Side-chain replacements in a minibinder for RNA polymerase II subunit 4

The target is DNA-directed RNA polymerase II subunit 4 from flowering plants (Mesangiospermae).

Target sequence: MSGEEEENAAELKIGDEFLKAKCLMNCEVSLILEHKFEQLQQISEDPMNQVSQVFEKSLQYVKRFSRYKNPDAVRQVREILSRHQLTEFELCVLGNLCPETVEEAVAMVPSLKTKGRAHDDEAIEKMLNDLSLVKRFE

Starting minibinder: GYDIEYYYDDNGNEVARVHVYDDDGKELYEVDVIRTPLSDDRLIVFVVVKFMIGGEEIKFMMVVVKEETDETIEEEVEEALDIAEELYEVLQ

Backbone model:
């Protein structure tokens, strides 16, 4: 019950629930930066191209490595991964790299197979299938 | 200003740790870039940004897969710092 952060009313509406997440996936960062980009376009027809160029380069980098683009899909991905008792690290790797097979997932996140964890191959496969469905219907 | 350390950790990962400061010398955020072998020619690159906002640590972690020859760690640090600065401004 440690969520005393009340900064969600500030300037990060789309990032509000993302601020409570201890670790953000590429696609979540992309949404935050894209929202900021839209704000800058509305309130400033600013001729400061250098700021826009660096910002746009940063945004394009994050978008290039984002596997999910739709805000609803991003929320579903976070929800799916959160149900599987993953550390913040494991969640971000899987959500960012989106392995297609159990073998790939374990290669990327060996800690899934640490003794005492409830991540047998069938559980991992179910998780990957759920993520695949979000991607297909995004 | 900022300070950068480049080193290899105990697991052999190539690491850059950056501490970013304001003009008064107060640390604003940290950026870690960690290059971890995935396979023969491929790396997992972690970019971890830690902000101190309201006395709470907030983390962003970007994870990408790259080929070992795509970029140097110095180039990845430049990209990471650009992204971290933009995120910091959004969180202000």
């Amino acid at each position: 019950m440690s969520g005393e952060e009340e900064e969600n009313a500030a300037e990060l509406k789309i990032g509000d629930e993302f601020l409570k997440a201890k670790c953000l996936m590429n696609c979540e960062v992309s949404l935050i930066l894209e929202h900021k980009f839209e704000q800058l376009q509305q309130i400033s027809e600013d001729p400061m191209n250098q700021v826009s160029q660096v910002f746009e380069k940063s945004l394009q980098y994050v978008k290039r490595f984002s596997r999910y683009k739709n805000p609803d899909a991003v929320r579903q991905v976070r929800e799916i991964l959160s149900r599987h008792q993953l550390t913040e690290f494991e969640l971000c790797v899987l959500g960012n790299l989106c392995p297609e097979t159990v073998e790939e997932a374990v290669a990327m996140v060996p800690s899934l197979k640490t003794k005492g964890r409830a991540h047998d191959d069938e559980a991992i496969e179910k998780m990957l299938n759920d993520l695949s469905l979000v991607k297909r219907f995004e | 200003g900022y300070d950068i350390e480049y080193y290899y950790d105990d697991n052999g990962n190539e690491v850059a740790r950056v501490h970013v400061y304001d003009d008064d010398g107060k640390e604003l955020y940290e950026v870690d870039v960690i290059r971890t072998p995935l396979s023969d020619d491929r790396l997992i690159v972690f970019v971890v940004v830690k902000f101190m906002i309201g006395g709470e640590e907030i983390k962003f972690m970007m994870v990408v897969v790259k080929e070992e020859t795509d970029e140097t760690i110095e180039e990845e640090v430049e990209e990471a710092l650009d992204i971290a600065e933009e995120l910091y401004e959004v969180l202000q």

All structures and binding effects here are computed predictions rather than laboratory measurements.

The first trial is Val64Ala, on the binder's fifth strand, where valine rests against target Phe65. Predicted binding is essentially unchanged, so the parent sequence, meaning the best design so far, stays as it is. Alanine still reaches Phe65, suggesting that valine's extra bulk adds little.

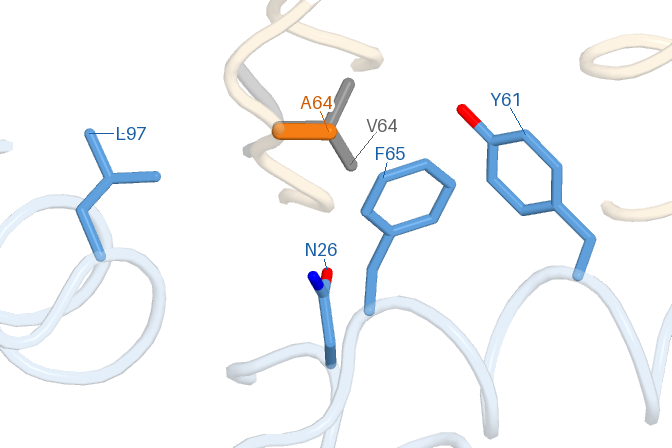
Val64Ala near target Tyr61, Phe65 and Leu97, with the old side chain gray, the new one orange and target residues blue. These views use one predicted model apiece and draw its polar contacts as dashes; some don't hold up in repeat predictions, and the text doesn't count them.

Leu87Arg replaces a leucine on the binder's helix that touches target Val29. The variant is predicted to bind much worse and is dropped. No reliable bound arrangement emerges, plausibly because a long, charged side chain fits poorly against this nonpolar patch.

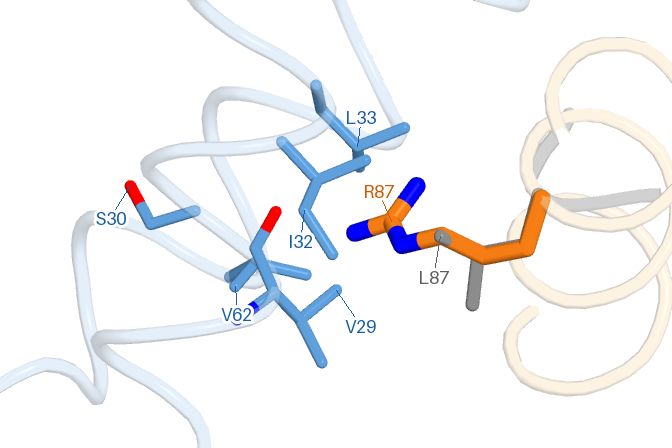
Leu87Arg overlaid on the parent's pose, beside target Val29, Ile32 and Leu33.

Met52Lys changes a loop residue with no consistent target contact. Predicted binding stays about level, and methionine is retained. Lysine also makes no lasting contact, and the small rearrangements elsewhere seem to have little net effect.

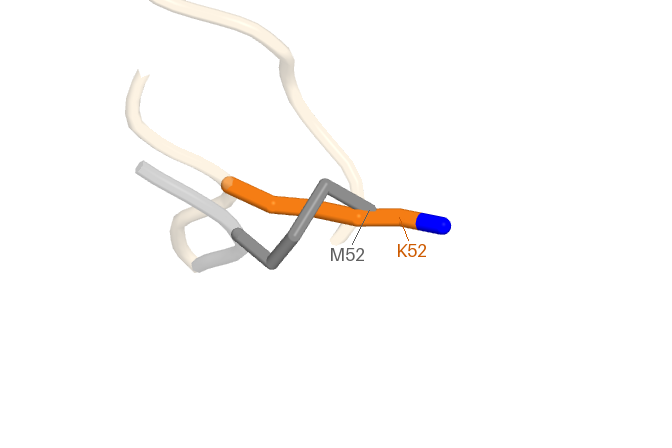
Met52Lys, with no target residue close enough to show.

Glu56Ile+Val90Ile combines a loop position lacking steady contacts with a helix valine that meets target Ile32 and Lys36. Predicted binding is about the same, and neither replacement is kept. Binder Ile56 remains unengaged and Ile90 meets the same partners, so a slightly larger nonpolar group appears tolerated there.

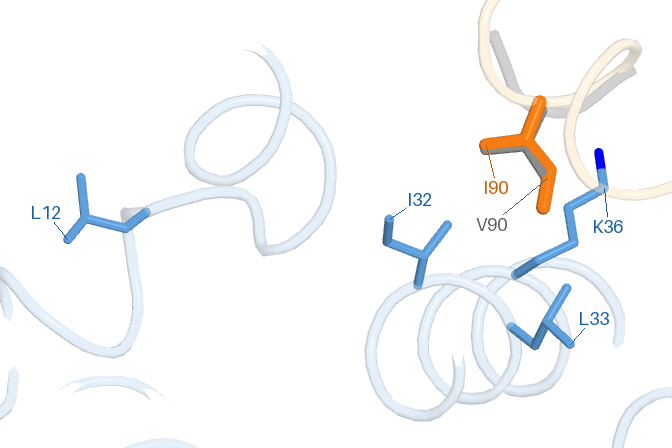
Val90Ile beside target Ile32, Leu33 and Lys36.

Val63Asp alters a fifth-strand residue that lies against target Val93, Asn96 and Leu97 and hydrogen-bonds through its backbone to target Asn26. It is predicted to boost binding and enters the parent sequence. Aspartate keeps those contacts and adds a hydrogen bond to Asn96. A carboxylate is a good partner for an asparagine amide, which may explain the gain.

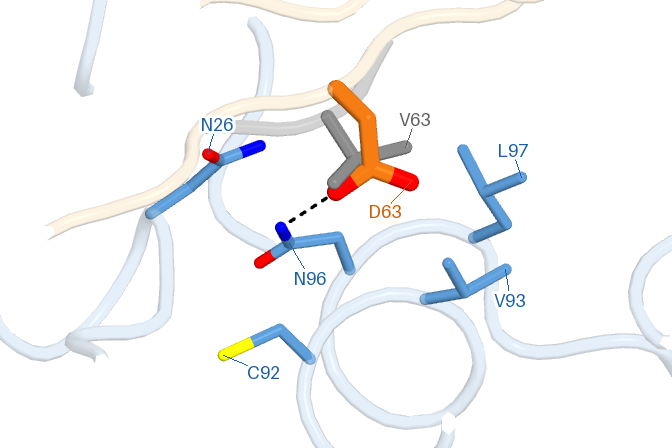
Val63Asp among target Asn26, Val93, Asn96 and Leu97.

In Ile83Trp+Glu86Asp, both on the helix, the isoleucine touches target Ser58, Tyr61 and Val62, and the glutamate touches target Phe55. Predicted binding is reduced, so the pair is discarded. Tryptophan retains only the Val62 contact, aspartate hydrogen-bonds to Ser58, and the binder shifts, losing other contacts with target Tyr61 and Val29. The large indole may displace the helix, though the two effects cannot be separated.

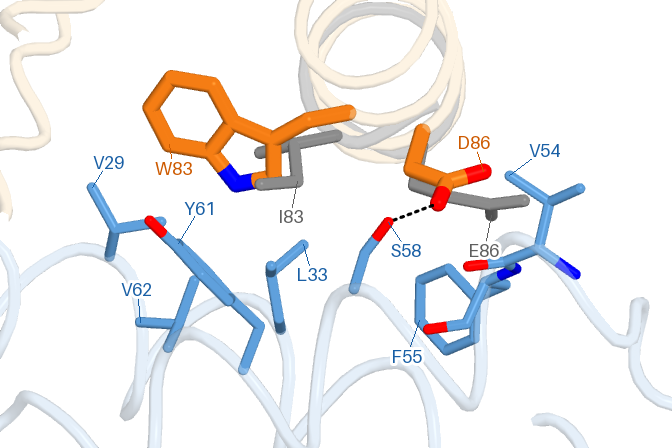
Ile83Trp+Glu86Asp facing target Phe55, Ser58, Tyr61 and Val62.

Met62Val+Asp63Val changes a fifth-strand methionine touching target Asn26 and the neighboring aspartate bonded to target Asn96. This variant is predicted to bind worse and is set aside. Binder Val62 only grazes the target, while Val63 lacks the Asn96 hydrogen bond and the contact with target Val93. Losing aspartate is a plausible cause, given its earlier effect alone.

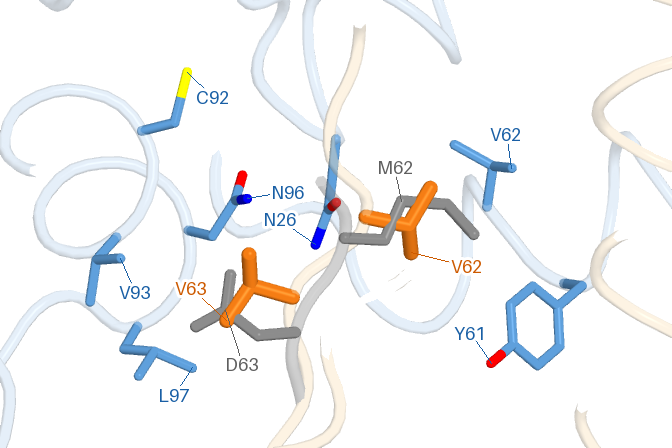
Met62Val+Asp63Val near target Asn26, Val93 and Asn96.

Leu87Arg+Glu89Asp involves the helix leucine, now touching target Val29 and Leu33, and a helix glutamate without a steady partner. Predicted binding is sharply reduced, and the parent sequence stands. The binder cannot be placed with confidence. Arginine is the likely cause, since it does the same on its own.

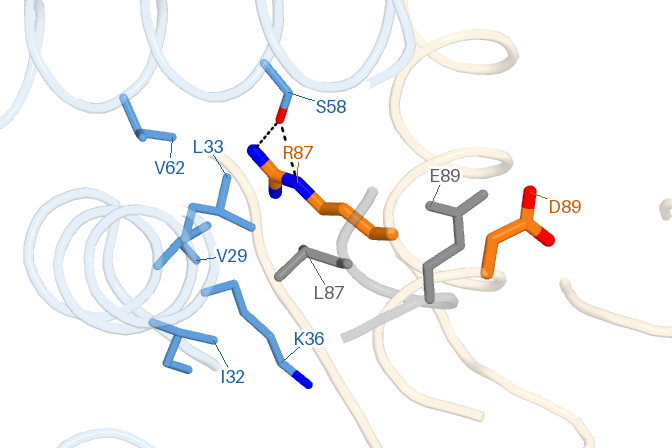
Leu87Arg+Glu89Asp with target Val29, Leu33 and Lys36.

Lys59Ser+Val64Ile+Glu86Arg spans the fifth strand and the helix. Binder Lys59 pairs backbone to backbone with target Leu24, while Val64 and Glu86 touch target Phe65 and Phe55, respectively. The combination is predicted to diminish binding greatly and is rejected. Both phenylalanine contacts survive, but serine loses the backbone bond, and the shifted helix loses contacts with target Val54 and Ser58. Disrupted strand pairing may contribute, although no single replacement can be blamed.

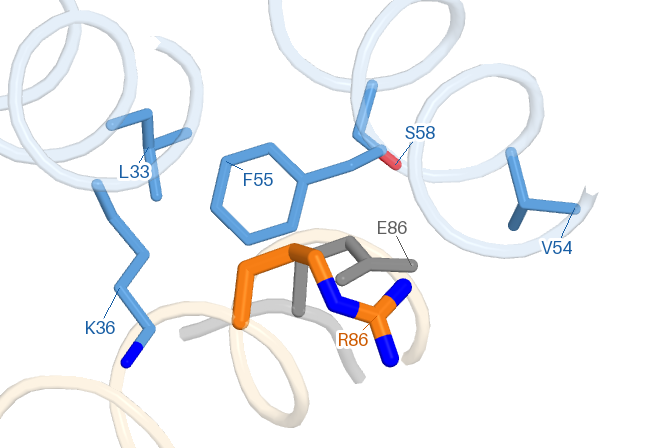
Glu86Arg near target Lys36, Val54 and Phe55.

Asp63Met replaces the aspartate that hydrogen-bonds to target Asn96. Predicted binding is reduced, so aspartate stays. Methionine additionally reaches target Cys92, but that hydrogen bond disappears and the binder moves. As with valine, nonpolar contact seems a poor substitute for a polar interaction here.

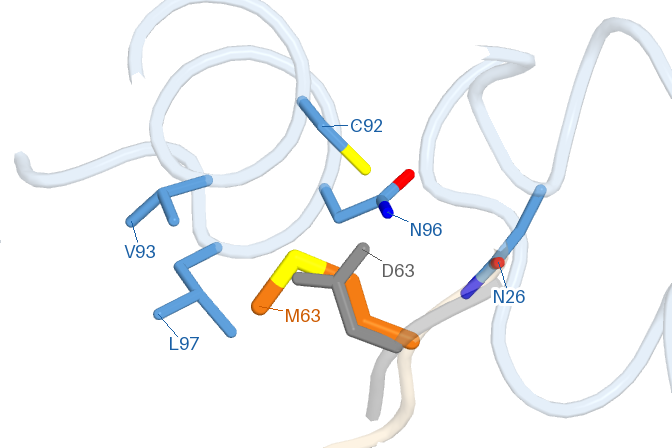
Asp63Met, with the two binders overlaid, near target Cys92, Val93 and Asn96.

Met62Val+Asp82Asn changes the strand methionine beside target Asn26 and a helix aspartate touching target Val54. The pair is predicted to bind better, and both are carried forward. Binder Val62 now meets target Tyr61, and Asn82 keeps the Val54 contact. Binder Met61 gains backbone pairing with Asn26 and binder Glu56 forms a salt bridge to target Lys22, though binder Lys66 loses its bond to Tyr61. The strand may be better seated, but either replacement could be responsible.

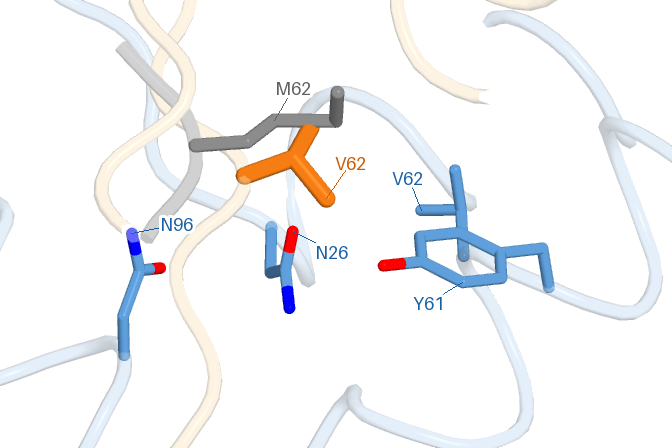
Met62Val beside target Asn26, Tyr61 and Asn96.

Val90Glu replaces the helix valine resting against target Lys36. It is predicted to bind far worse and is not kept. Glutamate touches target Ile32 and Lys36 without forming a salt bridge, and the newly gained bonds to target Lys22 and Asn26 are lost, although other contacts appear. Since valine and isoleucine both fit, this site probably favors nonpolar contact with the lysine's hydrocarbon stem.

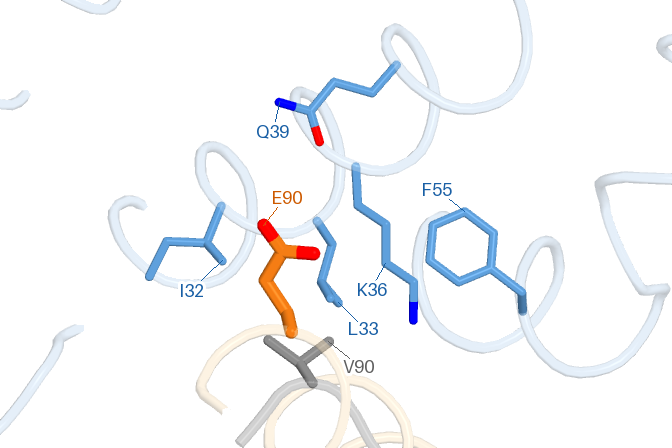
Val90Glu next to target Ile32, Leu33 and Lys36.

Phe60Ile+Val64Ala shrinks two fifth-strand residues, the first touching target Leu24 and Val29, the second target Phe65. Predicted binding is improved, and both join the parent sequence. Isoleucine keeps Leu24 and alanine keeps Phe65. Hydrogen bonds return from the binder's Asp63 backbone to target Asn26 and from binder Lys66 to target Tyr61, while the Lys22 salt bridge goes. Val64Ala was neutral in the starting design, which hints that the smaller residue at 60 helps the strand settle, though the background now differs.

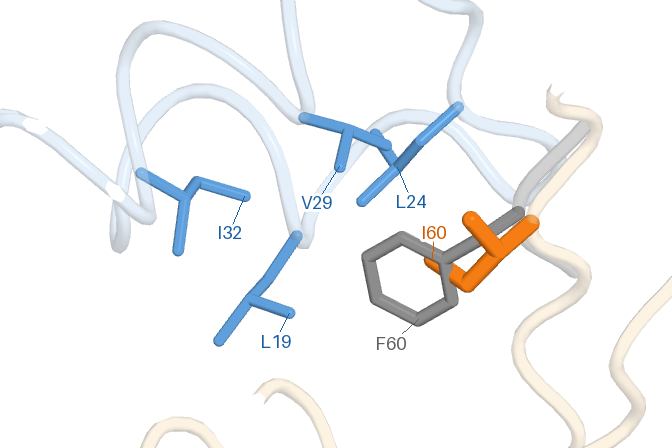
Phe60Ile among target Leu19, Leu24 and Val29.

Arg17Lys+Val65Arg changes a second-strand arginine with no steady target contact and a fifth-strand valine lying on target Leu97. Predicted binding is greatly reduced, and both are dropped. Binder Lys17 stays unengaged, Arg65 only brushes Leu97, and the binder moves, breaking Met61's backbone bonds to target Asn26 and Asn96. Placing a charge against leucine is the likelier problem.

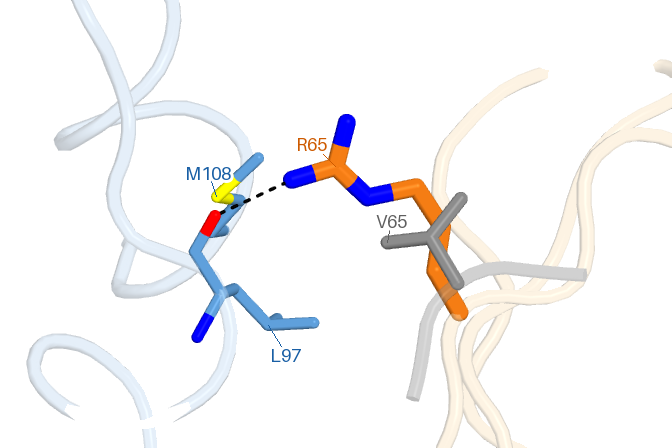
Val65Arg beside target Leu97 and Met108.

Lys50Arg+Ile58Pro+Met61Tyr alters the fourth strand, a loop and the fifth strand. Binder Lys50 has no steady partner, and Ile58 skims target Leu19, Lys22 and Leu24. Binder Met61 touches target Cys23, Phe89 and Cys92, with backbone bonds to Leu24, Asn26 and Asn96. The trio is predicted to boost binding and becomes the parent sequence. Arg50 remains unengaged, Pro58 grazes Lys22, and binder Tyr61 hydrogen-bonds to target Asn26 and touches Val29.

The fifth strand appears to slide by one residue, with binder Val62 taking over most of methionine's former contacts. Binder Glu57 gains a salt bridge to target Lys22, and binder Lys59 bonds to the backbone of target Leu19 and Ala21. This new alignment may explain the gain, but it cannot be assigned to one replacement.

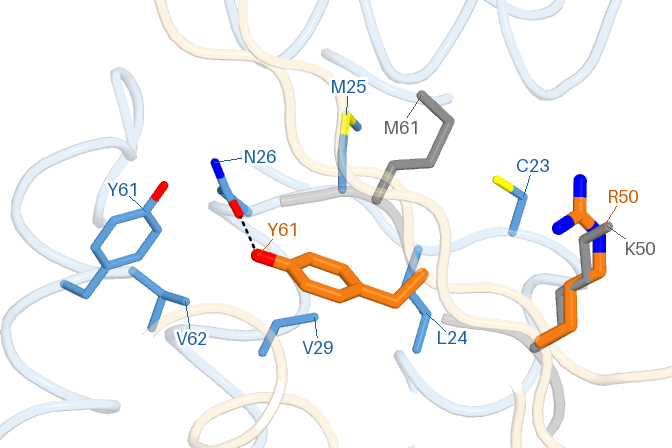
Lys50Arg+Met61Tyr with target Cys23, Leu24, Asn26 and Val29.

Val48Phe enlarges a fourth-strand residue that only just reaches target Phe89. It is predicted to bind much worse, so valine remains. The new ring makes fuller contact with Phe89, but the salt bridge to target Lys22 and the bond to target Ala21 are lost. The added bulk may disturb the seating of the nearby loop and strand.

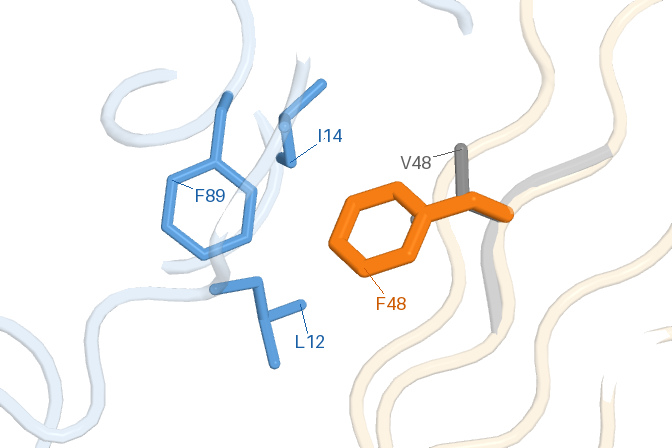
Val48Phe, with the two binders overlaid, near target Leu12, Ile14 and Phe89.

The best design overall carries Lys50Arg+Ile58Pro+Phe60Ile+Met61Tyr+Met62Val+Val63Asp+Val64Ala+Asp82Asn. It is predicted to bind far better than the starting minibinder, with a confidently modelled interface.

Final sequence: GYDIEYYYDDNGNEVARVHVYDDDGKELYEVDVIRTPLSDDRLIVFVVVRFMIGGEEPKIYVDAVKEETDETIEEEVEEALNIAEELYEVLQ

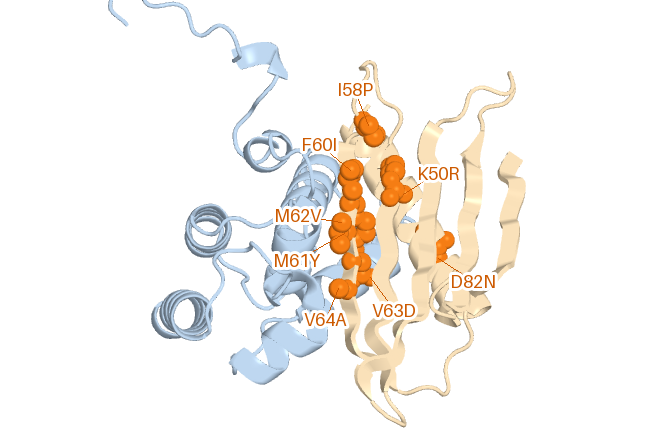
The final complex, with the target pale blue, the binder pale orange and side chains that differ from the start as orange spheres.

The predictions favor a binder that presents a strand and a helix to this target. On the strand, compact nonpolar residues accompany backbone pairing: binder Ile60 and Val62 bond to the backbone at target Lys22 and Leu24, Val62 also meets target Phe89 and Cys92, and Ala64 and Val65 cover target Val93, Leu97 and Phe65. Binder Ile44 and Phe46 extend this nonpolar surface. Hydrogen-bonding side chains suit binder positions 61 and 63, near target Asn26, while Glu57 and Lys59 supply charged groups to the region around target Lys22.

On the helix, the predictions favor aliphatic side chains at binder positions 83, 87 and 90, facing target Val62, Val29 and Ile32, respectively. They argue against arginine at 87, glutamate at 90, phenylalanine at 48 and nonpolar substitutes for Asp63. Arginine at 65 and tryptophan at 83 also look unfavorable, though each appears only alongside another replacement.